# Antibody Fv variants against a Brevibacillus DUF3116 family protein

Target, a DUF3116 family protein from Brevibacillus (possibly one domain of it): MSLDYFDQIIKRLSREDLTVLEILRDRQATLAKSSMSMDKLQHESEMSRALLRKTVYRLNANYFIESEANNRNQSYFLTSYGDQALTKIKEIEGGI

Starting Fv, numbered sequentially along each chain: VH: EVQLQESGPSLVKPSQTLSLTCSVTGDSIRLGRVSWIRKFPGNKLEYMGYIDSSGSTYYHPSLKSRISITRDTSKNQHYLQLSSVTTEDTATYYCANRMLSYWGEGTLVTVSA VL: DIVLTQSPATLSVTPGDSVSLSCRASQSVEDFLHWYQQKSHESPRLLIKYASELNSGIPSRFSGSGSGTDFTLSINSVETEDFGMYFCQQDAQRPPTFGGGTKLEIK

Predicted complex (target, then binder):
């Protein structure tokens, strides 16, 4: 994935996308063994289940998060690309 | 790692506004939500509120009429203002991250005439 | 608001003893219950998250258990550096609240 393509994709991230990425980073959910369940993500994000599912689907499709393999309880963790996306957006927004 | 440090006056008179700064250093780009917590004499802790990366805030209902949490992203600083203070607002004030796993050193604020 | 009641208020022990600290919630907090240590002149330190998950860098002599309304923090073989205040905290419902604390002191 080129840097130009990456920059275009991160500009399309919604507030909901950024909220999920930030929760995963803040909670140190960066490995499969430390993945967060959908229940905990819903609790932390205060999203409806339907909205959260759409959000994680989009983030997973762009490889900003990844599901735990063979996981029937729908757990997710932040990838290095998701971490980079969140950092890049914060740089564009002027710091924090 | 992220480092947090509170600063501001240690003595405030009743009815004035308490104003504190949380300065963020180290890997500040990775810090998201900043929370404010205070510890009263007698070891009682109270979660006061937060500001997140979007600028959205939450305030404890008992403080909502008197509290303001703001930030200056260009300075990596977050601010707490608590208006109309009384001696009951005497406490050690902390800023922390979302997980409450990184805390500043805390600053004691005494409210007295 | 959810009230967290910690007991005992003070626990006097000798280094090497094993102890258990209690936190009871006024209504279910599921597993959204976390434990902190605060030593004199220091900031709070996160020990246990989500009732039973040991935080990174915390010694394995600390453990947590419980769900719903009744929670326990256990310290196997207390060391001298463990003396101080222990707080439970819930974030199941807003506002997040803390327990009143248990002081662990040398006998």
């Amino acid at each position: 994935m080129s840097l130009d393509y990456f920059d275009q994709i991160i500009k399309r991230l919604s507030r909901e996308d950024l909220t999920v990425l930030e929760i995963l980073r803040d909670r140190q959910a960066t490995l499969a063994k430390s993945s967060m369940s959908m229940d905990k993500l819903q609790h932390e994000s205060e999203m409806s289940r339907a909205l959260l599912r759409k959000t994680v689907y989009r983030l997973n499709a762009n490889y900003f998060i990844e599901s735990e393999a063979n996981n029937r309880n729908q757990s997710y963790f932040l990838t290095s690309y998701g971490d980079q996306a969140l950092t890049k957006i914060k740089e564009i927004e002027g710091g924090i | 790692e992220v480092q947090l440090q509170e600063s501001g006056p240690s003595l405030v008179k009743p009815s004035q506004t308490l104003s504190l700064t949380c300065s963020v250093t180290g890997d500040s780009i990775r810090l998201g939500r900043v929370s404010w917590i205070r510890k009263f004499p007698g070891n009682k802790l109270e979660y006061m509120g937060y500001i997140d990366s979007s600028g959205s805030t939450y305030y404890h209902p008992s403080l909502k009429s008197r509290i303001s949490i703001t930030r200056d992203t260009s300075k990596n600083q977050h601010y707490l203002q608590l208006s109309s203070v009384t001696t009951e607002d005497t406490a050690t004030y902390y800023c922390a991250n979302r997980m409450l796993s990184y805390w500043g050193e805390g600053t004691l604020v005494t409210v007295s005439a | 608001d959810i009230v967290l009641t910690q007991s005992p208020a003070t626990l006097s022990v000798t280094p090497g003893d094993s102890v258990s600290l209690s936190c009871r919630a006024s209504q279910s907090v599921e597993d959204f219950l976390h434990w902190y240590q605060q030593k004199s002149h220091e900031s709070p330190r996160l020990l246990i998250k989500y009732a039973s998950e040991l935080n990174s860098g915390i010694p394995s002599r600390f453990s947590g258990s419980g769900s719903g309304t009744d929670f326990t923090l256990s310290i196997n073989s207390v060391e001298t550096e463990d003396f101080g205040m222990y707080f439970c905290q819930q974030d199941a419902q807003r506002p997040p609240t803390f327990g009143g604390g248990t002081k662990l002191e040398i006998k």

All structures and binding outcomes below are computed predictions, not measurements.

## The loops facing target Asp26 and Lys40

Following heavy Arg33→Tyr, heavy Arg98→Leu and light Ala92→Val, predicted affinity decreases sharply from that of the starting Fv, which remains the working design. The variant cannot be placed reliably on the target. Heavy Arg33 and light Ala92 only graze the surface, but heavy Arg98, in CDR-H3, forms salt bridges with target Asp26 and Glu44. Leucine cannot pair with these acids, a plausible cause of the loss.

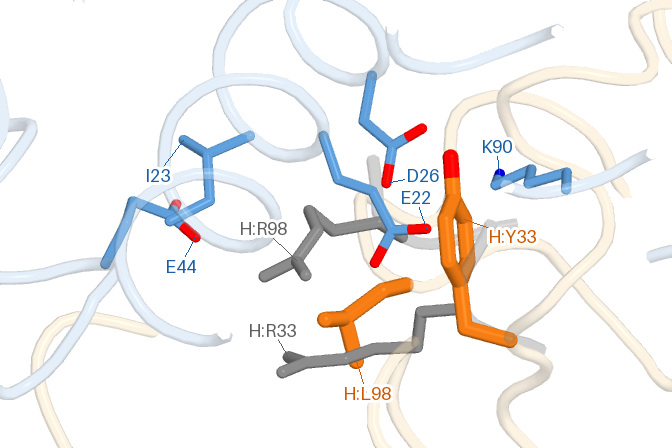
Heavy Arg98→Leu and Arg33→Tyr are overlaid on the earlier pose near target Asp26 and Glu44, with old side chains gray, new ones orange and target residues blue. Dashes in these pictures mark polar contacts in a single prediction; the text counts only contacts that most of the models share.

In silico, the affinity of the heavy Ser53→Tyr, light Asp31→Ser and light Phe32→Ser variant falls far below the working design's. No dependable pose emerges. Heavy Ser53 hydrogen-bonds to target Glu22, while in CDR-L1 Asp31 pairs with target Lys40 and Phe32 rests against Lys40 and His43. The serines supply neither the charge nor the ring.

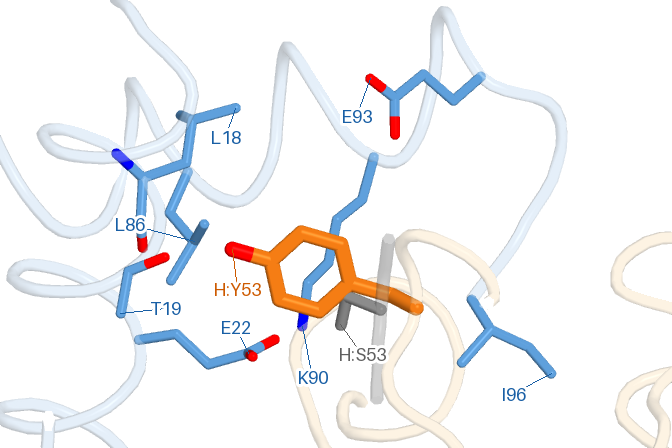
Heavy Ser53→Tyr is overlaid on the earlier pose near target Leu18, Thr19 and Glu22.

After heavy Leu31→Arg, heavy Met99→Glu and light Phe32→Asn, the binder shows a large predicted loss in affinity. Its position becomes uncertain. Heavy Leu31 binds target Lys90 through a backbone hydrogen bond, so arginine may bring like charges together. The variant also gives up the nonpolar side chains that lie against target Arg27 (heavy Met99) and Lys40 (light Phe32).

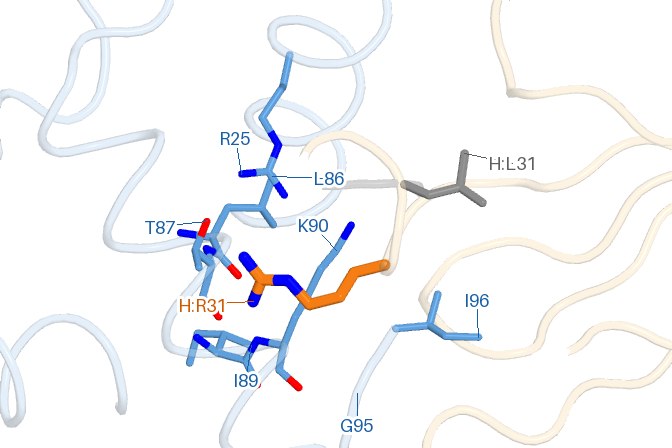
Heavy Leu31→Arg is overlaid on the earlier pose near target Arg25 and Lys90.

With heavy Gly32→Ala and light Tyr50→Val, the binder is expected to bind much less tightly. Again it has no reliable placement. Heavy Gly32 makes only glancing contacts, whereas light Tyr50, in CDR-L2, hydrogen-bonds to target Arg27 and lies against Lys40. Valine lacks both the hydroxyl and the reach.

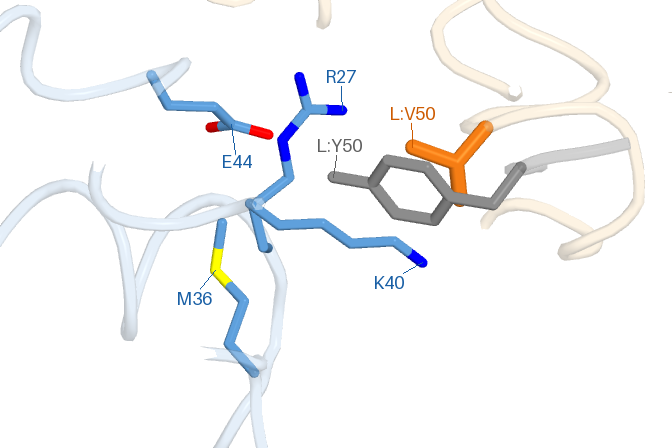
Light Tyr50→Val is shown with target Arg27, Lys40 and Glu44.

When heavy Ser56→Leu and Tyr102→Phe are introduced, predicted binding is weakened. Heavy position 56 has no stable target contact before or after, and position 102 loses only a faint one with target Gln28. The binder shifts, taking heavy Ile29 away from target Thr87, Lys90 and Glu91, but the local contacts do not explain why.

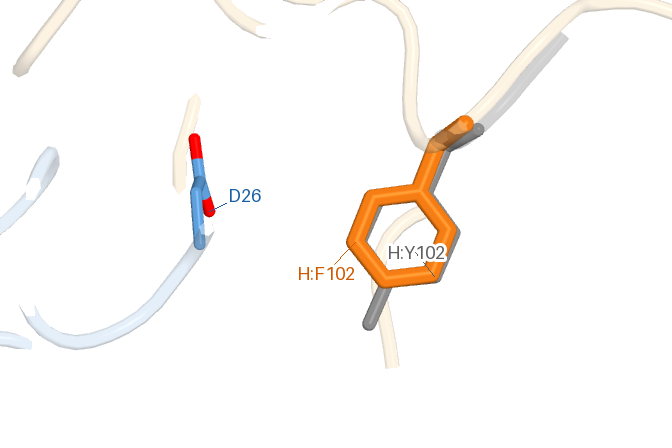
Heavy Tyr102→Phe is shown near target Asp26, with the old binder overlaid on the new pose.

Modelled affinity drops steeply following light Asp31→Tyr, Phe32→His and Tyr50→Asp. No trustworthy pose results. All three original side chains meet target Lys40, and their simultaneous replacement probably dismantles its binding site. The new aspartate may also be repelled by nearby target Glu44.

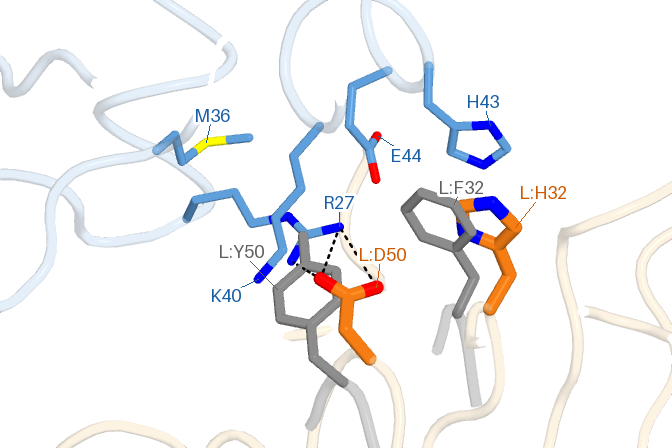
Light Tyr50→Asp and Phe32→His are shown with target Arg27, Lys40, His43 and Glu44.

## CDR-H1 and its partner loops

The computed affinity of the heavy Ile29→Thr and light Ala92→Lys variant improves, and it becomes the working design. Heavy Thr29 keeps the backbone hydrogen bond to target Arg25 and the packing against Thr87 and Lys90, losing only Glu91. In CDR-L3, Lys92 forms a backbone hydrogen bond with target His43, which alanine merely brushed. That bond may contribute, though neither substitution is tested alone.

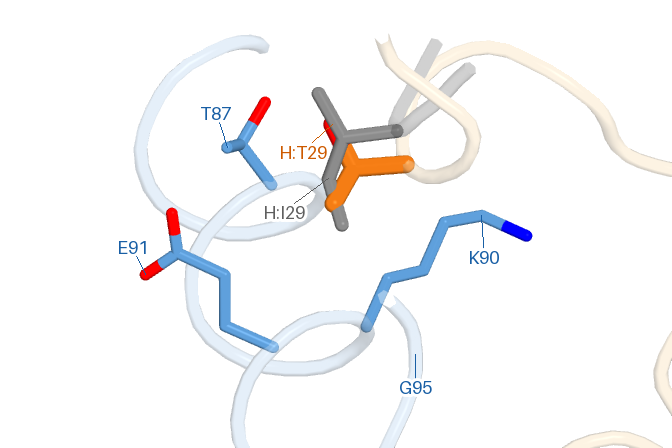
Heavy Ile29→Thr is shown with target Thr87, Lys90 and Glu91.

After heavy Thr29→Leu, heavy Gly32→Asn and light Lys92→Ala, the model shows a loss in affinity relative to the new working design. The pose moves: heavy Leu29 leaves target Arg25, Thr87 and Lys90, heavy Asn32 finds no lasting partner, and light Ala92 loses the bond to target His43. Both chains thus lose anchoring, which probably accounts for the decline.

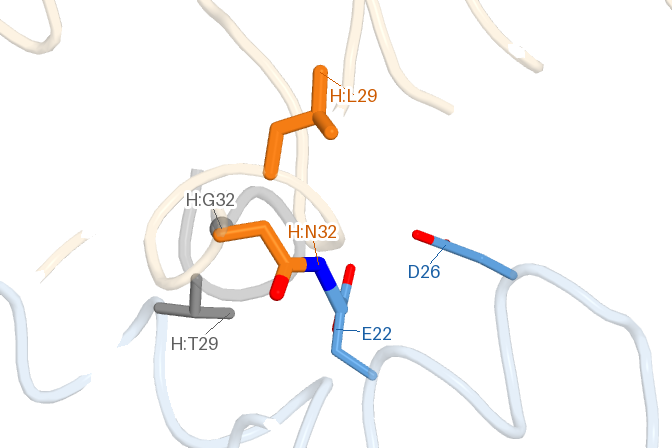
Heavy Thr29→Leu and Gly32→Asn are shown near target Glu22 and Asp26, with the old binder overlaid on the new pose.

With heavy Ser53→Tyr and light Lys92→Leu, the binder is expected to bind far less tightly. Heavy position 53, in CDR-H2, trades hydrogen bonds to target Glu22 and Lys90 for packing against Leu18, and light Leu92 lacks the bond to target His43. The binder is displaced. Both variants containing heavy Tyr53 fare badly, suggesting that the ring fits poorly here.

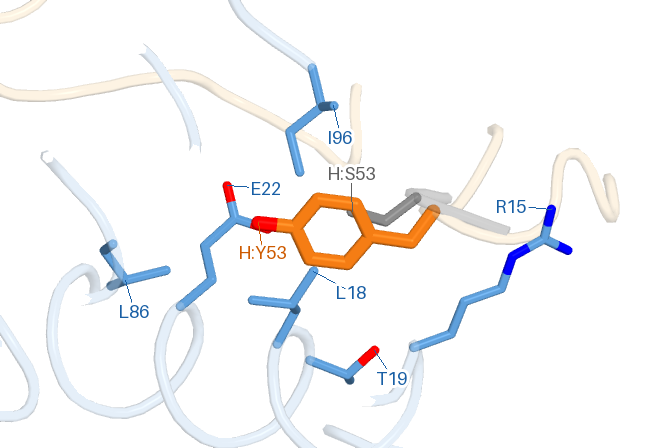
Heavy Ser53→Tyr is shown near target Leu18 and Glu22, with the old binder overlaid on the new pose.

When heavy Leu31→Asn, heavy Ser54→Arg and light Phe32→Val enter the working design, predicted binding is greatly weakened. The pose is unresolved. Heavy Ser54 sits against target Arg15, where another arginine could be repelled. The variant also alters heavy position 31 beside target Lys90 and removes the light-chain ring from target Lys40 and His43.

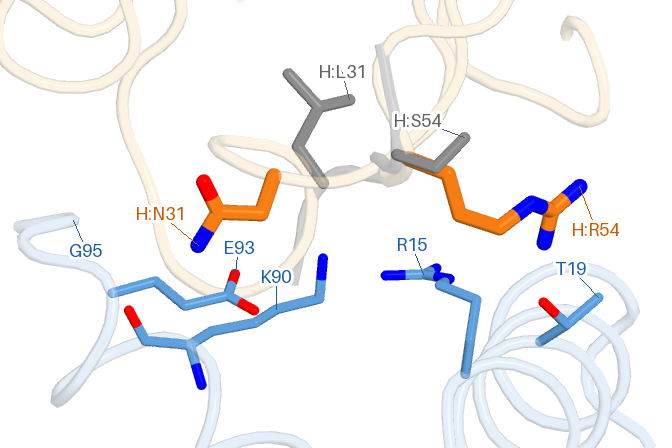
Heavy Leu31→Asn and Ser54→Arg are overlaid on the earlier pose near target Arg15 and Lys90.

Following heavy Thr29→Ile, heavy Gly32→Thr and light Asn55→Gly, predicted affinity is roughly maintained, and the working design is retained. In a shifted pose, heavy Ile29 only skims target Lys90, while heavy Thr32 hydrogen-bonds to target Glu22 and packs against it and Leu18. Light position 55 stays marginal to target Gln28. Gains and losses appear to cancel.

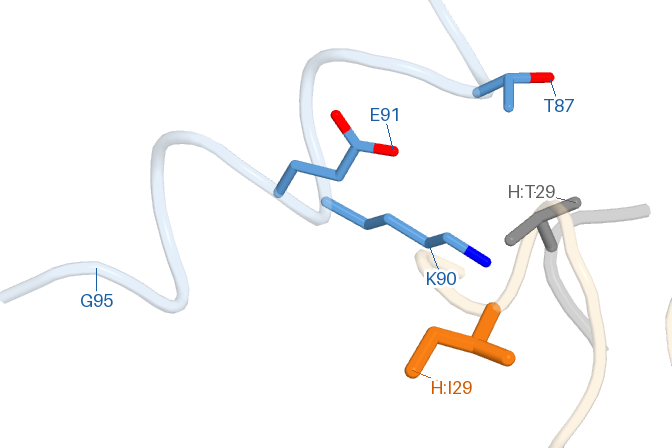
Heavy Thr29→Ile is shown with target Thr87, Lys90 and Glu91.

## CDR-H1, CDR-H3 and the light-chain contacts

In silico, the heavy Arg30→Ile, heavy Met99→Ile and light Asp91→Asn variant improves in affinity and becomes the working design. Heavy Arg30 pairs with target Asp83 but lies close to the like-charged Arg25; in the new pose, isoleucine packs against target Lys90 and Ile96. Heavy Ile99 covers target Asp26 as well as Arg27. Light Asn91 gives up a salt bridge to target Arg27, keeps the backbone bond to His43, and hydrogen-bonds to Glu44, whose charge aspartate shared. Relief of like-charge repulsion is a plausible common explanation.

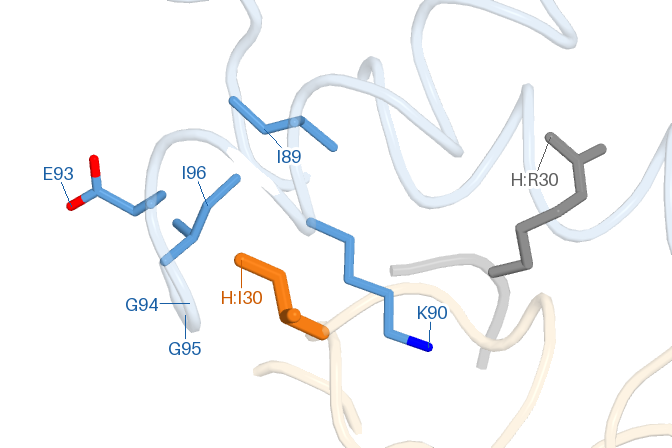
Heavy Arg30→Ile is shown near target Lys90 and Ile96, with the old binder overlaid on the new pose.

After heavy Thr29→Ile, Leu31→Ile and Tyr102→Gln, the binder shows a predicted gain in affinity, and all three are carried forward. Heavy Thr29, by now hydrogen-bonded to target Glu22 and touching Leu86, gives way to an isoleucine lying against target Lys90, Gly95 and Ile96. Heavy position 31 largely withdraws from target Leu18, Thr19 and Glu22, and position 102 from Asp26. Heavy Ile30 and Gly32 gain backbone hydrogen bonds to target Arg25 and Glu22, respectively, so CDR-H1 may be better seated. Ile29 brings no net gain in the earlier combination, suggesting that its value depends on its neighbors.

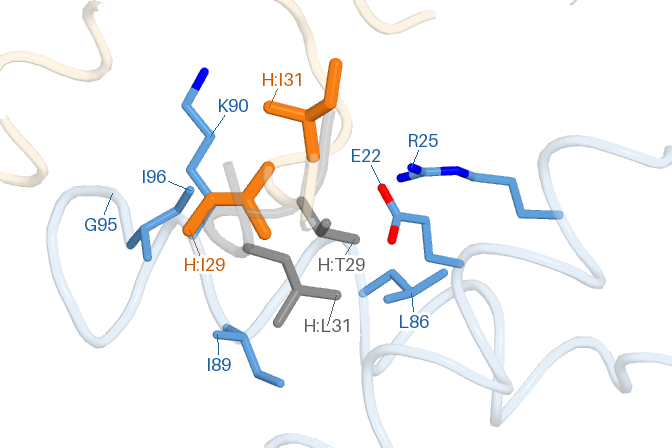
Heavy Thr29→Ile and Leu31→Ile are shown with target Glu22, Lys90, Gly95 and Ile96.

With heavy Asn97→Gln and light Asp31→Met, much weaker binding is expected. The longer heavy Gln97 loses asparagine's hydrogen bond to target Asp26, and light Met31 reduces the salt bridge with target Lys40 to simple packing. The binder shifts and CDR-H1 is rearranged, suggesting that these polar contacts help hold it in register.

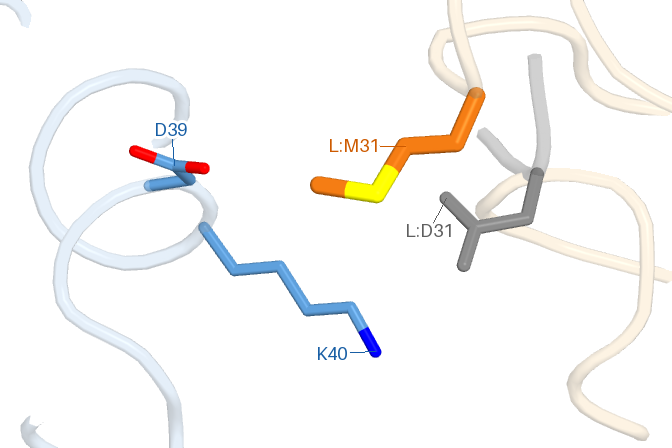
Light Asp31→Met is shown with target Asp39 and Lys40.

When heavy Ile30→Leu, Arg33→Leu and Ser54→Ala are introduced, modelled binding is weakened. Heavy Leu30 loses the backbone bond to target Arg25 and the packing against Leu86 and Ile89, so side-chain shape may matter as well as hydrophobicity. Heavy Leu33 cannot keep the salt bridge with target Glu46, and heavy Ala54 scarcely reaches target Arg15.

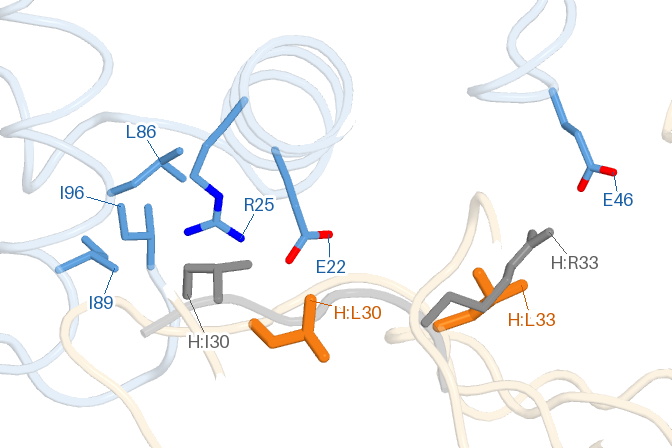
Heavy Ile30→Leu and Arg33→Leu are shown with target Arg25, Glu46, Leu86 and Ile89.

Predicted affinity decreases following heavy Gly32→Tyr, heavy Ile99→Gln and light Ser56→Thr. Each keeps its old contacts and adds more: heavy Tyr32 packs against target Leu18 and Glu22, heavy Gln99 hydrogen-bonds to target Arg27, and light Thr56 does so to target Gln28. However, heavy Ile29 and Ile30 lose their packing against target Lys90 and Leu86, which may outweigh the additions.

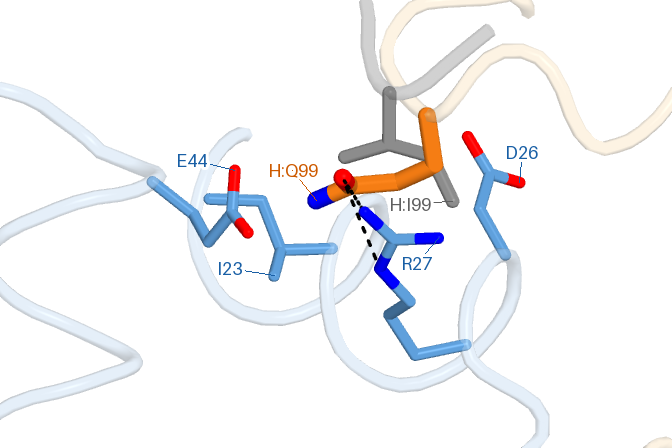
Heavy Ile99→Gln is shown with target Asp26 and Arg27.

The computed affinity of the heavy Asn97→Arg, heavy Ser101→Gly and light Lys49→Tyr variant declines sharply. Light Tyr49, in the framework, keeps the hydrogen bond to the backbone of target Arg27 and adds packing. Heavy Arg97 and Gly101 both lose touch with target Asp26, and the pose shifts. As with glutamine, a longer side chain at heavy position 97 seems unable to replace asparagine, even with a complementary charge.

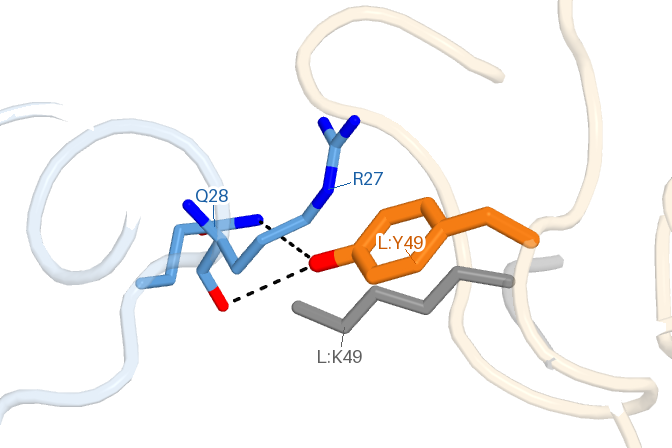
Light Lys49→Tyr is shown with target Arg27 and Gln28.

## The complete interface

The best design carries heavy Arg30→Ile, Leu31→Ile, Met99→Ile and Tyr102→Gln with light Asp91→Asn and Ala92→Lys; heavy position 29 has returned to isoleucine. Its interface is modelled with confidence, and its predicted affinity is far above that of the starting Fv.

Final Fv: VH: EVQLQESGPSLVKPSQTLSLTCSVTGDSIIIGRVSWIRKFPGNKLEYMGYIDSSGSTYYHPSLKSRISITRDTSKNQHYLQLSSVTTEDTATYYCANRILSQWGEGTLVTVSA VL: DIVLTQSPATLSVTPGDSVSLSCRASQSVEDFLHWYQQKSHESPRLLIKYASELNSGIPSRFSGSGSGTDFTLSINSVETEDFGMYFCQQNKQRPPTFGGGTKLEIK

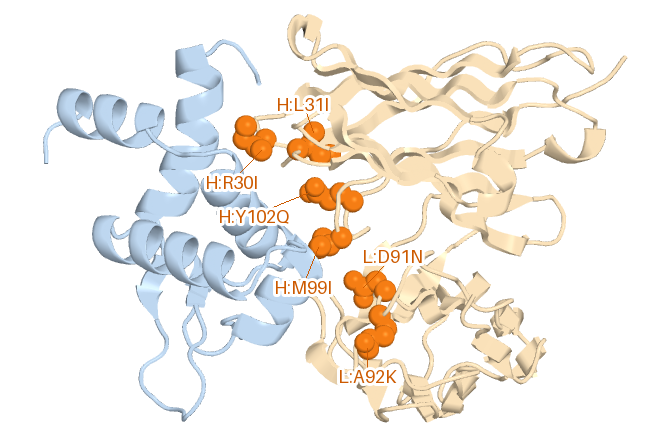
The final complex shows the target in pale blue, the binder in pale orange and side chains that differ from the start as orange spheres.

Because substitutions are always combined, preferences at individual positions are inferences. The predictions favor isoleucines at heavy 29 and 30 against target Leu86, Ile89, Lys90 and Ile96, with CDR-H1 backbone bonds to target Glu22 and Arg25. In CDR-H3, they favor a short amide at 97 for target Asp26, arginine at 98 beside target Ile23 and Glu44, and a nonpolar residue at 99 over target Asp26 and Arg27. Small polar residues at heavy 53 and 54 suit target Arg15, while heavy Arg33 and light Arg94 pair with target Glu46.

On the light chain, the predictions favor an acid at 31 and aromatic rings at 32 and 50 around target Lys40, with Tyr50 also hydrogen-bonding to target Arg27 and Glu44. Near target His43 and Glu44, they favor a neutral amide at light 91 and lysine at 92. They disfavor like charges near target Arg15, Arg25 or Glu44, bulk at heavy 53 or 97, replacement of the light-chain residues around target Lys40, and extra contacts gained at the expense of CDR-H1 packing.